Designing a minibinder against an acidic surface with a small nonpolar patch

This site asks a binder to cover a small patch of methionine and isoleucine while satisfying the glutamates around it, which are costly to pull out of water without a polar partner. An arginine sits among those acids, so the charge is mixed. The target is the bifunctional nicotinamide mononucleotide adenylyltransferase/ADP-ribose pyrophosphatase from Pseudomonadota, and the binder is a helical protein of 69 residues. Nothing here is measured: both the structures and the outcomes are computed predictions.

Target sequence: MNYPRVGIGVLIFNNNKLLLGQRLGEHGHLTWGPPGGHLELGETFEMCAIRETQEETGLIISSPKVVAITNDVFDKERKHYVSIFLKAEYPSNQAIHIMEHDKVISWQWFSLHSLPEPLFLPLEHLIQEGYFMHNKGVTQYSSY

Starting binder: MSPEARRLIRRLRQFARALREVYPDDPERRARGLRAFLRTALRRLGDNPPDRRAFLAAFRRVLRAARRR

Structure prediction before any mutation:
Amino acid sequence: MNYPRVGIGVLIFNNNKLLLGQRLGEHGHLTWGPPGGHLELGETFEMCAIRETQEETGLIISSPKVVAITNDVFDKERKHYVSIFLKAEYPSNQAIHIMEHDKVISWQWFSLHSLPEPLFLPLEHLIQEGYFMHNKGVTQYSSY
Amino acid sequence: MSPEARRLIRRLRQFARALREVYPDDPERRARGLRAFLRTALRRLGDNPPDRRAFLAAFRRVLRAARRR
């Protein structure tokens, strides 16, 4: 792999809880991360966020907004991603499904004060950079 | 058509509506997003001519609607 890839992570919030799934795959295996995936040719970040969220959870989000970028080197897996995080609100009239059983074990809601371990590296980096440190959780971050 | 193709067509229509909300005044971006969706959907359907034909028919209709200003 000669170049970094672009990844999309979608931070979906419901009453200050974040949607996370336990990952299955070549990188981040068994770590907890948001819905997301690779940016495909021709997509905007928002298009990718909507598509990946639907593919993995069945949820149809609207108006996702870019809120952060992390630079994530997975040394052991020899992978490198620039991860673009978008924020979206949970569409409360929709059920969450495990749409891709070979990629995610389960989807669960977590309080920002009780996040599961281990976290997917890009999400861990996002937290280390203080994204969630601005008072009262995600709502204040998404006020951009 | 198979249950998988029916589900993908339903998702295509939902995705198209979401793109209209995000890009209400940009039919070119809506079309671009739909073409990206097509690419991933065809991989999931594999080589099943009736399913691919049904999906492509729905796609053409949705794409035409998305390009309308």

At the start, the binder's first helix lays Phe15 against target Ile50 and Arg51, while its second helix pairs Arg43 and Arg44 with target Glu40 and Glu100. Every mutation is in the binder. Each mutant is built on and compared with the baseline, meaning the best design so far.

Under p.Glu21Gln/p.Ala36Asn, predicted affinity moves sharply downward. Binder Glu21 in the first helix only grazes target Ser62, whereas Ala36 in the second rests against target Glu43. Asparagine may be awkward to bury there, but the mutant has no reliable placement, and neither mutation can be blamed separately.

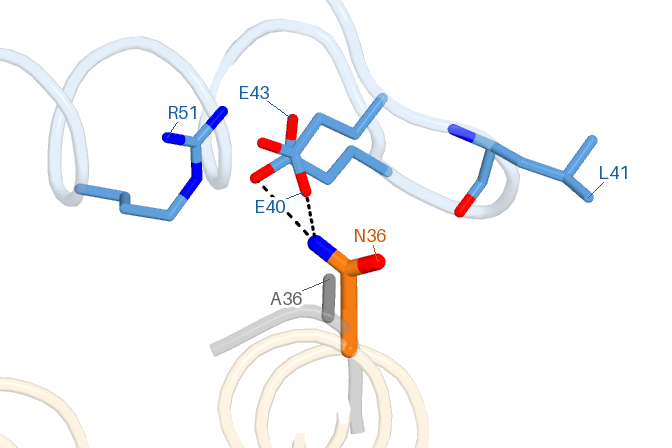
Binder p.Ala36Asn near target Glu40, Leu41, Glu43 and Arg51, with the old side chain gray, the new one orange and target residues blue. These views use one predicted model apiece and draw its polar contacts as dashes; only those that persist from model to model count as bonds in the text.

In the prediction, p.Phe37Trp/p.Arg43Asn/p.Arg44Ser appears to compromise binding severely. Short neutral side chains cannot reproduce the second helix's salt bridges to target Glu40 and Glu100, and the ring lying against target Arg51 grows at the same time. Either could explain why no convincing complex emerges.

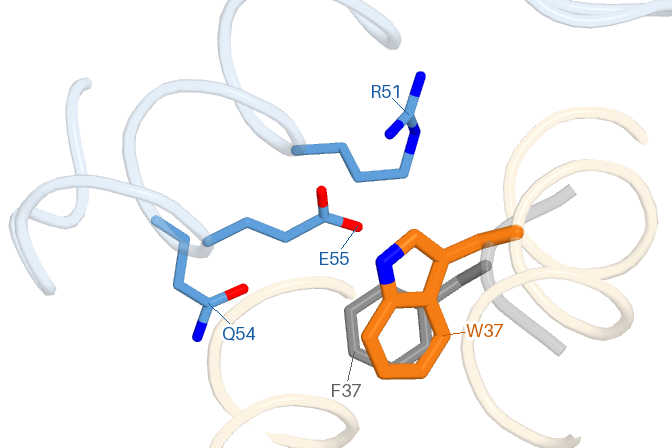
Binder p.Phe37Trp overlaid on the baseline pose, beside target Arg51, Gln54 and Glu55.

The p.Arg29Gln/p.Arg32Leu/p.Thr40Val mutant is expected to bind far less tightly than the baseline. The two second-helix arginines originally touch target Met47 and Gly42, and binder Thr40 hydrogen-bonds to target Glu55. Valine keeps threonine's shape without its hydroxyl. Losing that group along with two positive charges may be what leaves the docking uncertain.

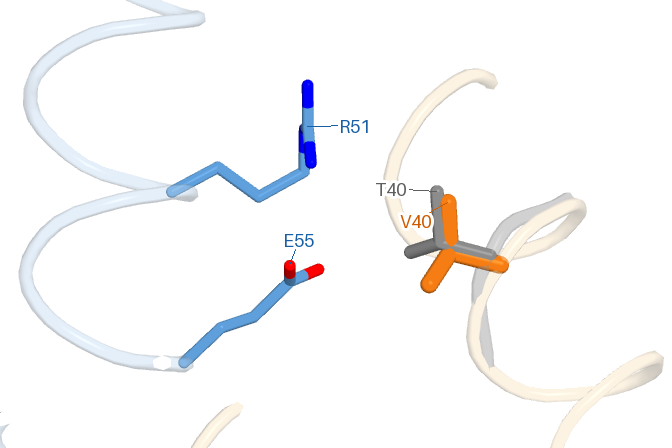
Binder p.Thr40Val overlaid on the baseline pose, beside target Arg51 and Glu55.

If the binder undergoes p.Glu21Ala/p.Arg39Glu, its complex is predicted to form much less readily. Binder Glu21 has little contact to lose, but Arg39 hydrogen-bonds to the backbone of target Leu41. Glutamate cannot donate that bond and would bring negative charge near target Glu40. Repulsion is plausible, though there is no dependable structure to check it against.

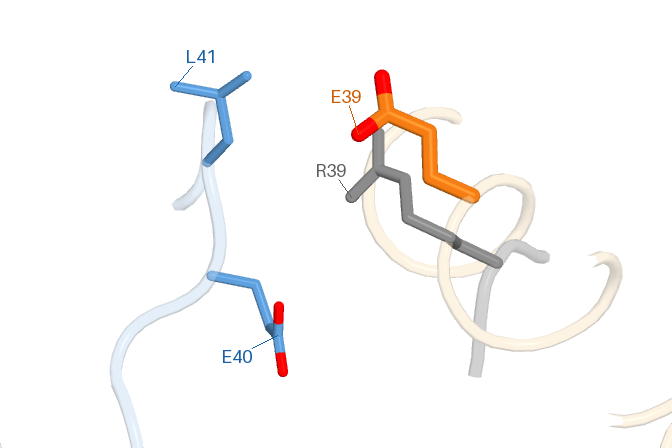
Binder p.Arg39Glu with target Glu40 and Leu41.

With p.Arg11Leu, computed affinity falls steeply. Binder Arg11 in the first helix lies along target Gln54 and makes a backbone hydrogen bond to it. Leucine retains the backbone, yet the binder no longer docks convincingly, which suggests that a shorter, branched side chain suits this spot poorly.

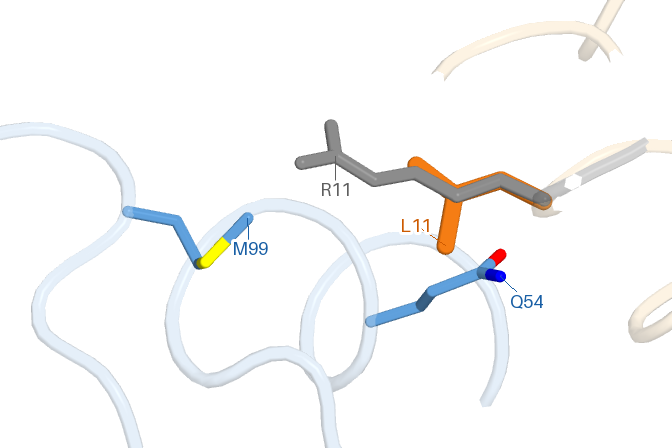
Binder p.Arg11Leu overlaid on the baseline pose, beside target Gln54 and Met99.

As modelled, p.Arg11His/p.Arg32Ser/p.Arg43His appears to weaken binding greatly. The arginines it removes reach target Gln54, Gly42 and Glu40, respectively. Histidine is shorter and mostly neutral, and serine is shorter still, so both helices lose reach and charge. That may be why the binder finds no settled position.

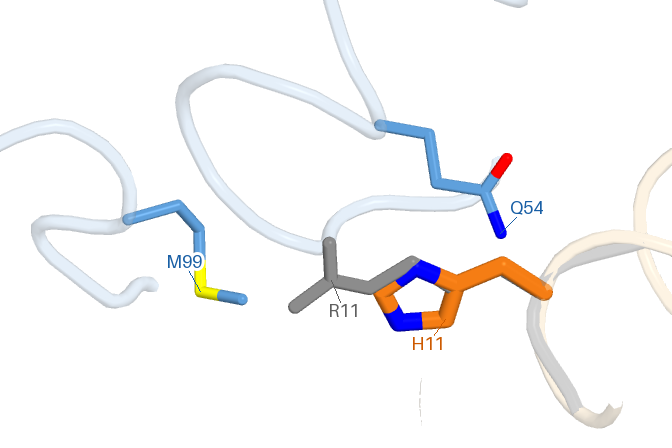
Binder p.Arg11His overlaid on the baseline pose, beside target Gln54 and Met99.

The p.Val22Tyr/p.Arg39Trp mutant is predicted to hold the target much more loosely than the baseline. Binder Val22, ending the first helix, just brushes target Ile50 and Ser63, while Arg39 bonds to the target's Leu41 backbone. The large rings yield no trustworthy pose, perhaps because they add bulk while removing a flexible, charged donor.

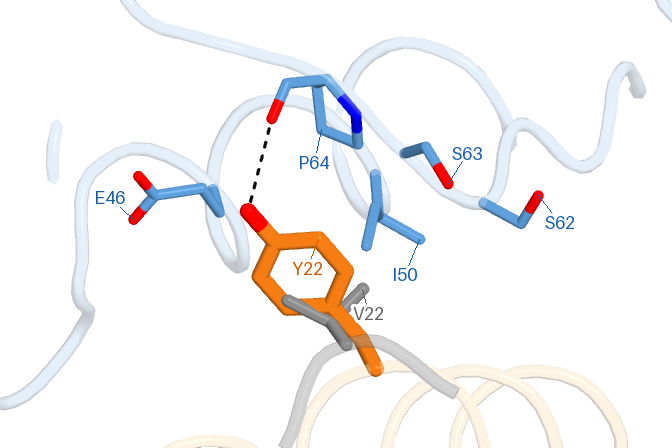
Binder p.Val22Tyr with target Glu46, Ile50, Ser62, Ser63 and Pro64.

If the binder takes p.Ala36Arg, the modelled complex forms far less readily. Arginine looks like a natural partner for target Glu43, which the alanine touches, but the placement becomes unreliable. Where a methyl group already reaches the target, so long a side chain probably lacks room.

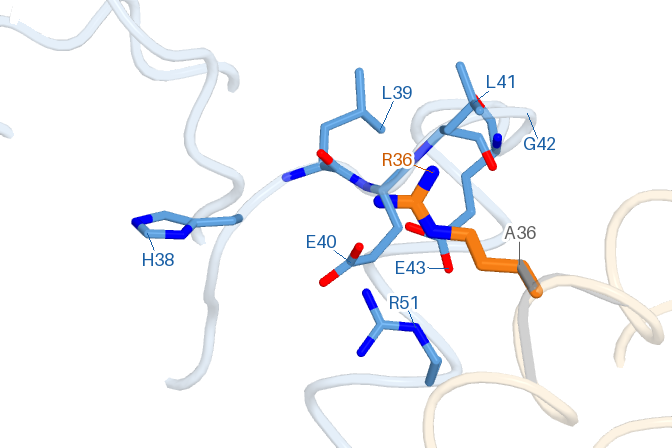
Binder p.Ala36Arg overlaid on the baseline pose, beside target His38 through Glu43 and Arg51.

Under p.Arg11Phe/p.Glu21Asn, expected affinity drops a long way. A rigid ring replaces the flexible chain along target Gln54, and no clear binding mode remains. Since binder Glu21 scarcely meets target Ser62, position 11 is the likelier cause, although this pair cannot prove it.

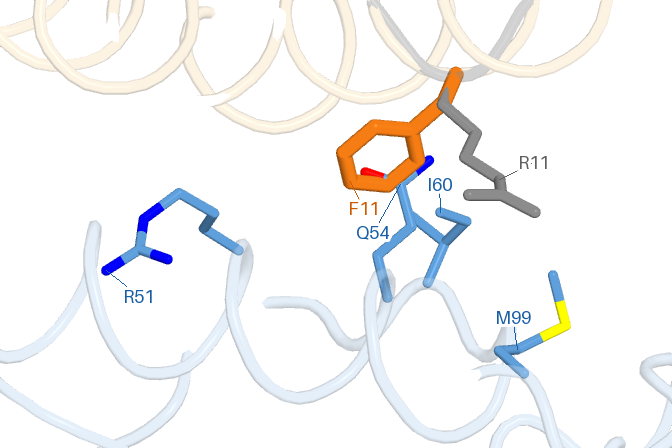
Binder p.Arg11Phe overlaid on the baseline pose, beside target Arg51, Gln54, Ile60 and Met99.

By the computation, p.Arg43Gln appears to compromise binding. The salt bridge to target Glu40 disappears, and glutamine finds no lasting partner. Binder Arg32, Ala36 and Thr40 also lose their packing against target Gly42, Glu43 and Arg51, although binder Arg44 gains a bridge to target Glu55. Pairing with target Glu40 seems to help seat the second helix.

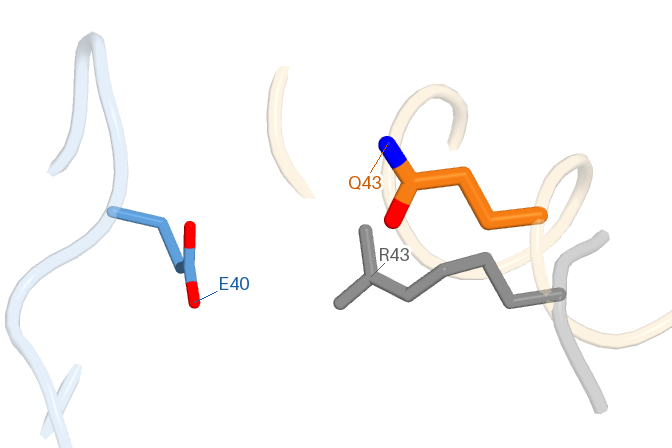
Binder p.Arg43Gln with target Glu40.

The p.Phe15Ala/p.Arg32Ser mutant is computed to bind far more weakly than the baseline, which is still the starting design. It removes the ring covering target Ile50 and Arg51 and shortens the side chain touching target Gly42. Lost nonpolar burial could account for the uncertain docking, but the two effects are not separated.

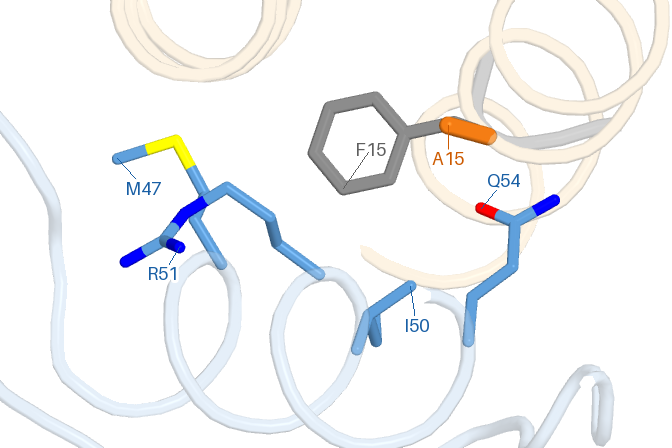
Binder p.Phe15Ala with target Met47, Ile50, Arg51 and Gln54.

If the binder undergoes p.Phe15Tyr, its complex is predicted to form much more readily. Tyrosine covers target Ile50 and Arg51 just as phenylalanine does, so the contacts do not explain the gain. Its hydroxyl may suit the polar border of the patch. This mutant becomes the baseline.

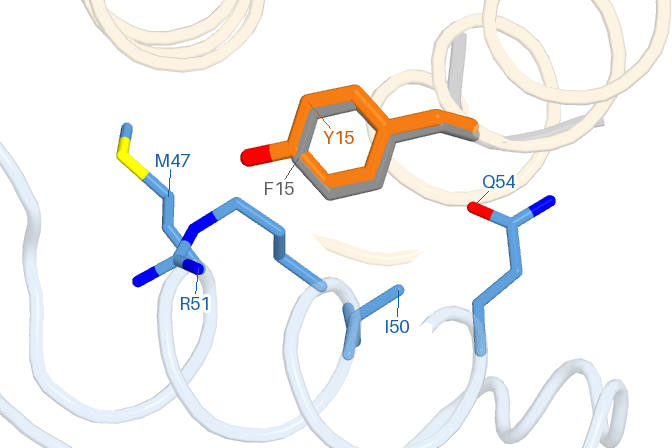
Binder p.Phe15Tyr with target Met47, Ile50, Arg51 and Gln54.

Under p.Arg32Lys/p.Arg44Asn, modelled affinity moves far downward. Lysine preserves the charge beside target Gly42 but lacks arginine's broad, flat tip, and asparagine cannot keep the salt bridge to target Glu100. With no credible pose to inspect, either loss could be responsible.

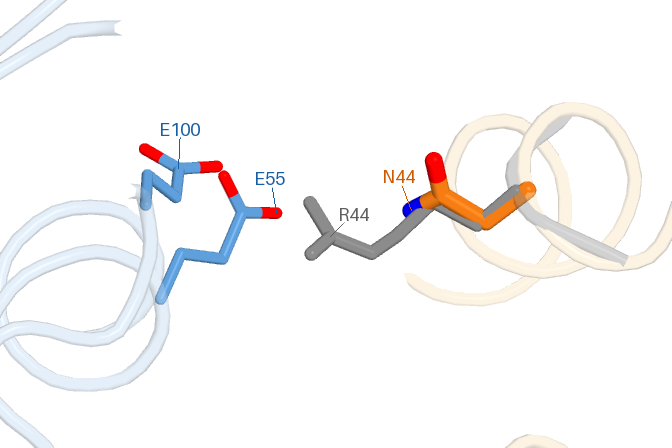
Binder p.Arg44Asn overlaid on the baseline pose, beside target Glu55 and Glu100.

In the prediction, p.Ala36Val/p.Arg44Lys appears to boost binding. Valine keeps alanine's contact with target Glu43 and also reaches target Glu40. Lysine preserves the bridge to target Glu100 and leans against target Glu55. Modest growth with charge retained seems to improve the fit, though the credit belongs to the pair. Both mutations carry forward.

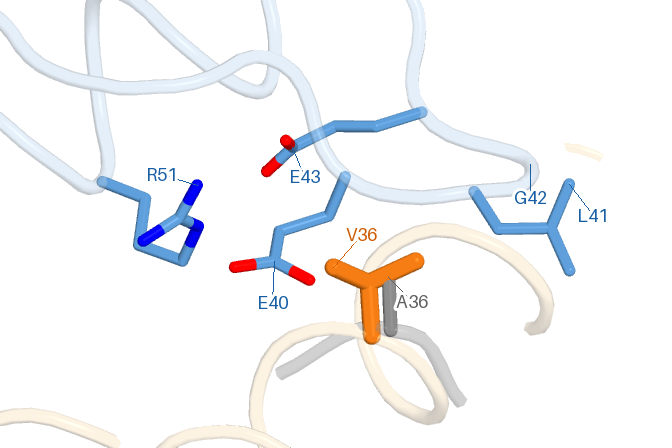
Binder p.Ala36Val with target Glu40, Leu41, Gly42, Glu43 and Arg51.

The p.Arg11Leu/p.Tyr15Trp mutant is expected to bind much less tightly than the baseline. It alters the contacts with target Gln54, Ile50 and Arg51, and its placement is unresolved. Tryptophan may be too large, but this leucine is already damaging alone in the starting design, so the ring cannot be judged.

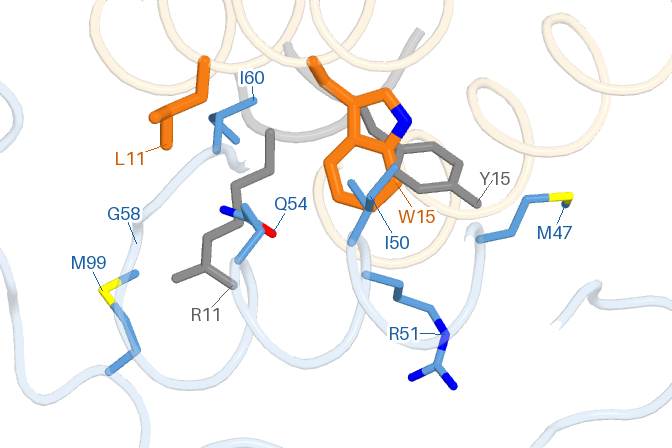
Binder p.Arg11Leu/p.Tyr15Trp with target Met47, Ile50, Arg51, Gln54 and Met99.

If the binder takes p.Leu38Lys, the computed complex forms about as readily. Neither side chain at this second-helix position keeps contact with the target. Extra positive charge apparently offers little without a partner in reach, and the mutation is not kept.

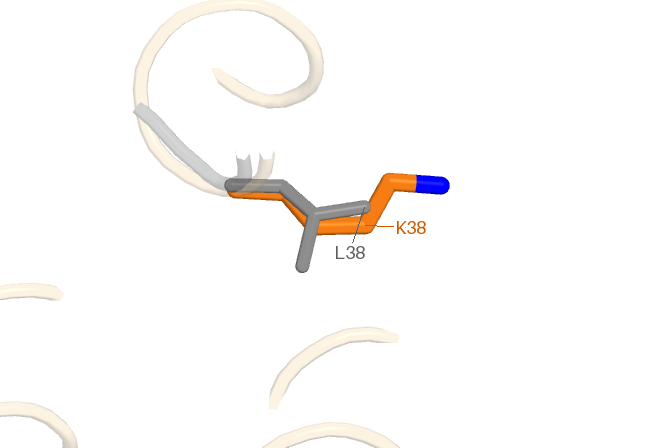
Binder p.Leu38Lys, with no target residue near enough to draw.

Under p.Arg11Met/p.Arg29Lys/p.Thr40Arg, predicted affinity moves upward. Binder Met11 keeps the contacts with target Gln54 and adds target Met99, suggesting that a long, unbranched chain matters more here than charge. Binder Lys29 settles against target Thr44 and Met47, where arginine only grazes the methionine in the baseline. Binder Tyr15 also gains a hydrogen bond to that methionine's backbone.

At binder position 40, threonine's packing against target Glu40 and Arg51 gives way to arginine's salt bridges with target Glu40, Glu52 and Glu55. These may offset its contact with the like-charged target Arg51, as well as the loss of binder Arg43's bridge to target Glu40 and binder Lys44's packing against target Glu55. No mutation is isolated, and all three enter the baseline.

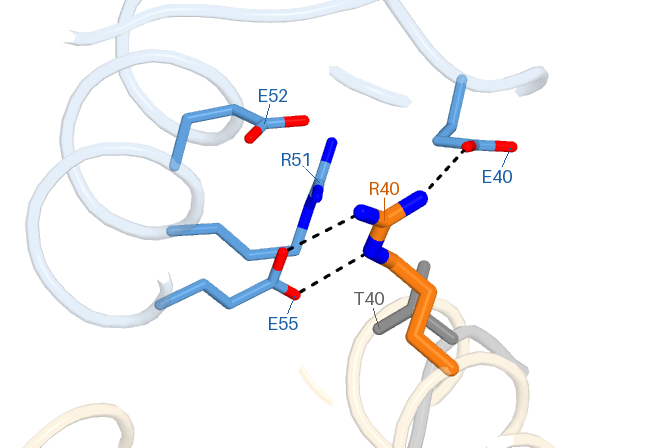
Binder p.Thr40Arg with target Glu40, Arg51, Glu52 and Glu55.

As modelled, p.Arg7Leu/p.Phe55Tyr appears to be neutral for binding. Binder Leu7 in the first helix rests on target Met99, which arginine hardly reaches, and binder Phe37 gains contact with target Arg51. Position 55 in the binder's third helix has no stable target contact either way. The added packing brings no clear benefit, so the baseline stays.

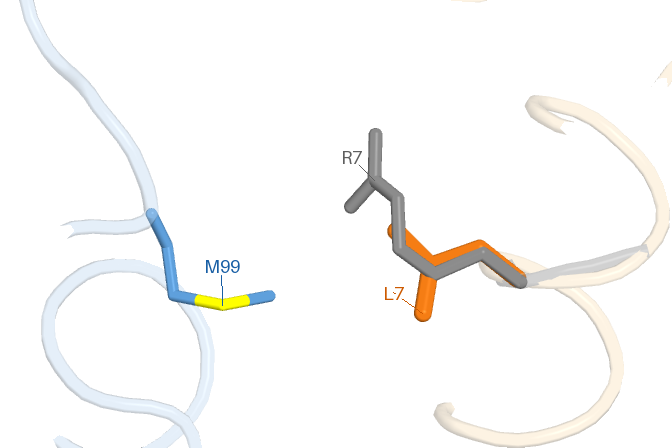
Binder p.Arg7Leu with target Met99.

The p.Leu19Pro/p.Tyr23Val/p.Arg32Lys mutant is predicted to bind far less tightly than the baseline. In the binder's loop, valine loses Tyr23's hydrogen bond to target Thr44 and its packing against target Met47. Binder Lys32 loses arginine's bond to the target's Gly42 backbone, while proline gives up a faint contact with target Met47 and probably distorts the first helix. Binder Tyr15 loses its hydrogen bond, Lys29 its methionine contact and Lys44 its bridge to target Glu55. New packing by binder Tyr15 and Val36 evidently does not compensate.

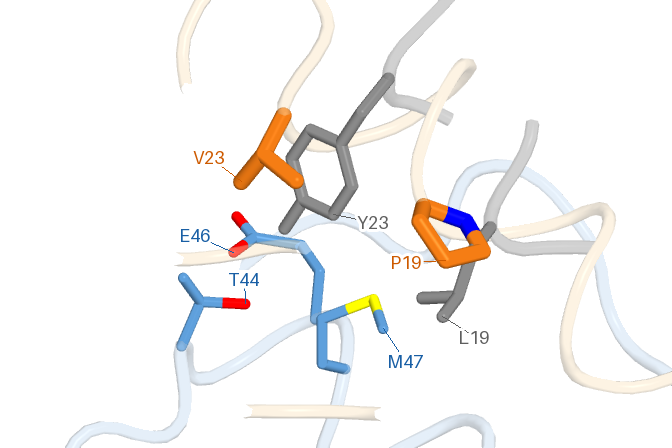
Binder p.Leu19Pro/p.Tyr23Val with target Thr44, Glu46 and Met47.

The best design overall carries p.Arg11Met/p.Phe15Tyr/p.Arg29Lys/p.Ala36Val/p.Thr40Arg/p.Arg44Lys. It is predicted to bind far better than the start, with a confidently modelled interface.

Final binder: MSPEARRLIRMLRQYARALREVYPDDPEKRARGLRVFLRRALRKLGDNPPDRRAFLAAFRRVLRAARRR

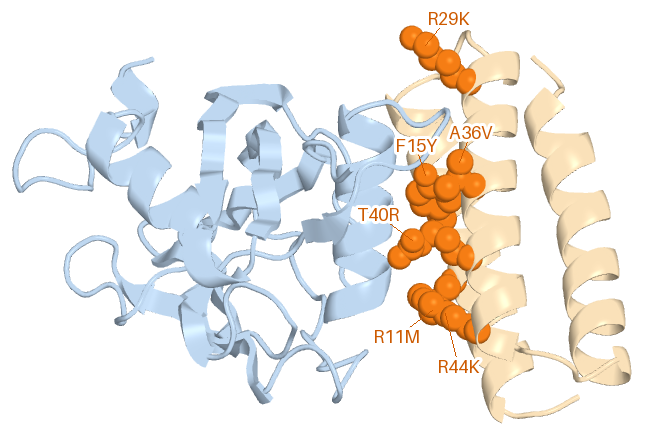
The whole final complex, with the target pale blue, the binder pale orange and side chains that differ from the start as orange spheres.

The predictions favor a binder that covers target Met47 and Ile50 with rings that can also hydrogen-bond. Tyrosine at binder position 15 is the only gain traced to a single mutation, and Tyr23 complements it from the loop. Nearby, they favor a long, flexible side chain such as methionine at binder position 11, which joins binder Gln14 in engaging target Gln54.

Along the binder's second helix, they favor positive side chains placed within reach of partners: Lys29 against target Thr44 and Met47, Arg32 at the target's Gly42 backbone, and Arg39, Arg40 and Lys44 facing target Glu40, Glu52 and Glu55. Binder position 36 does best small and nonpolar. The clearest things to avoid are leucine at 11, arginine at 36 and leaving target Glu40 unpaired. Combined mutants also caution against shrinking the binder's rings at 15 and 23, putting proline in its first helix, or neutralizing or reversing the charges that face the glutamates.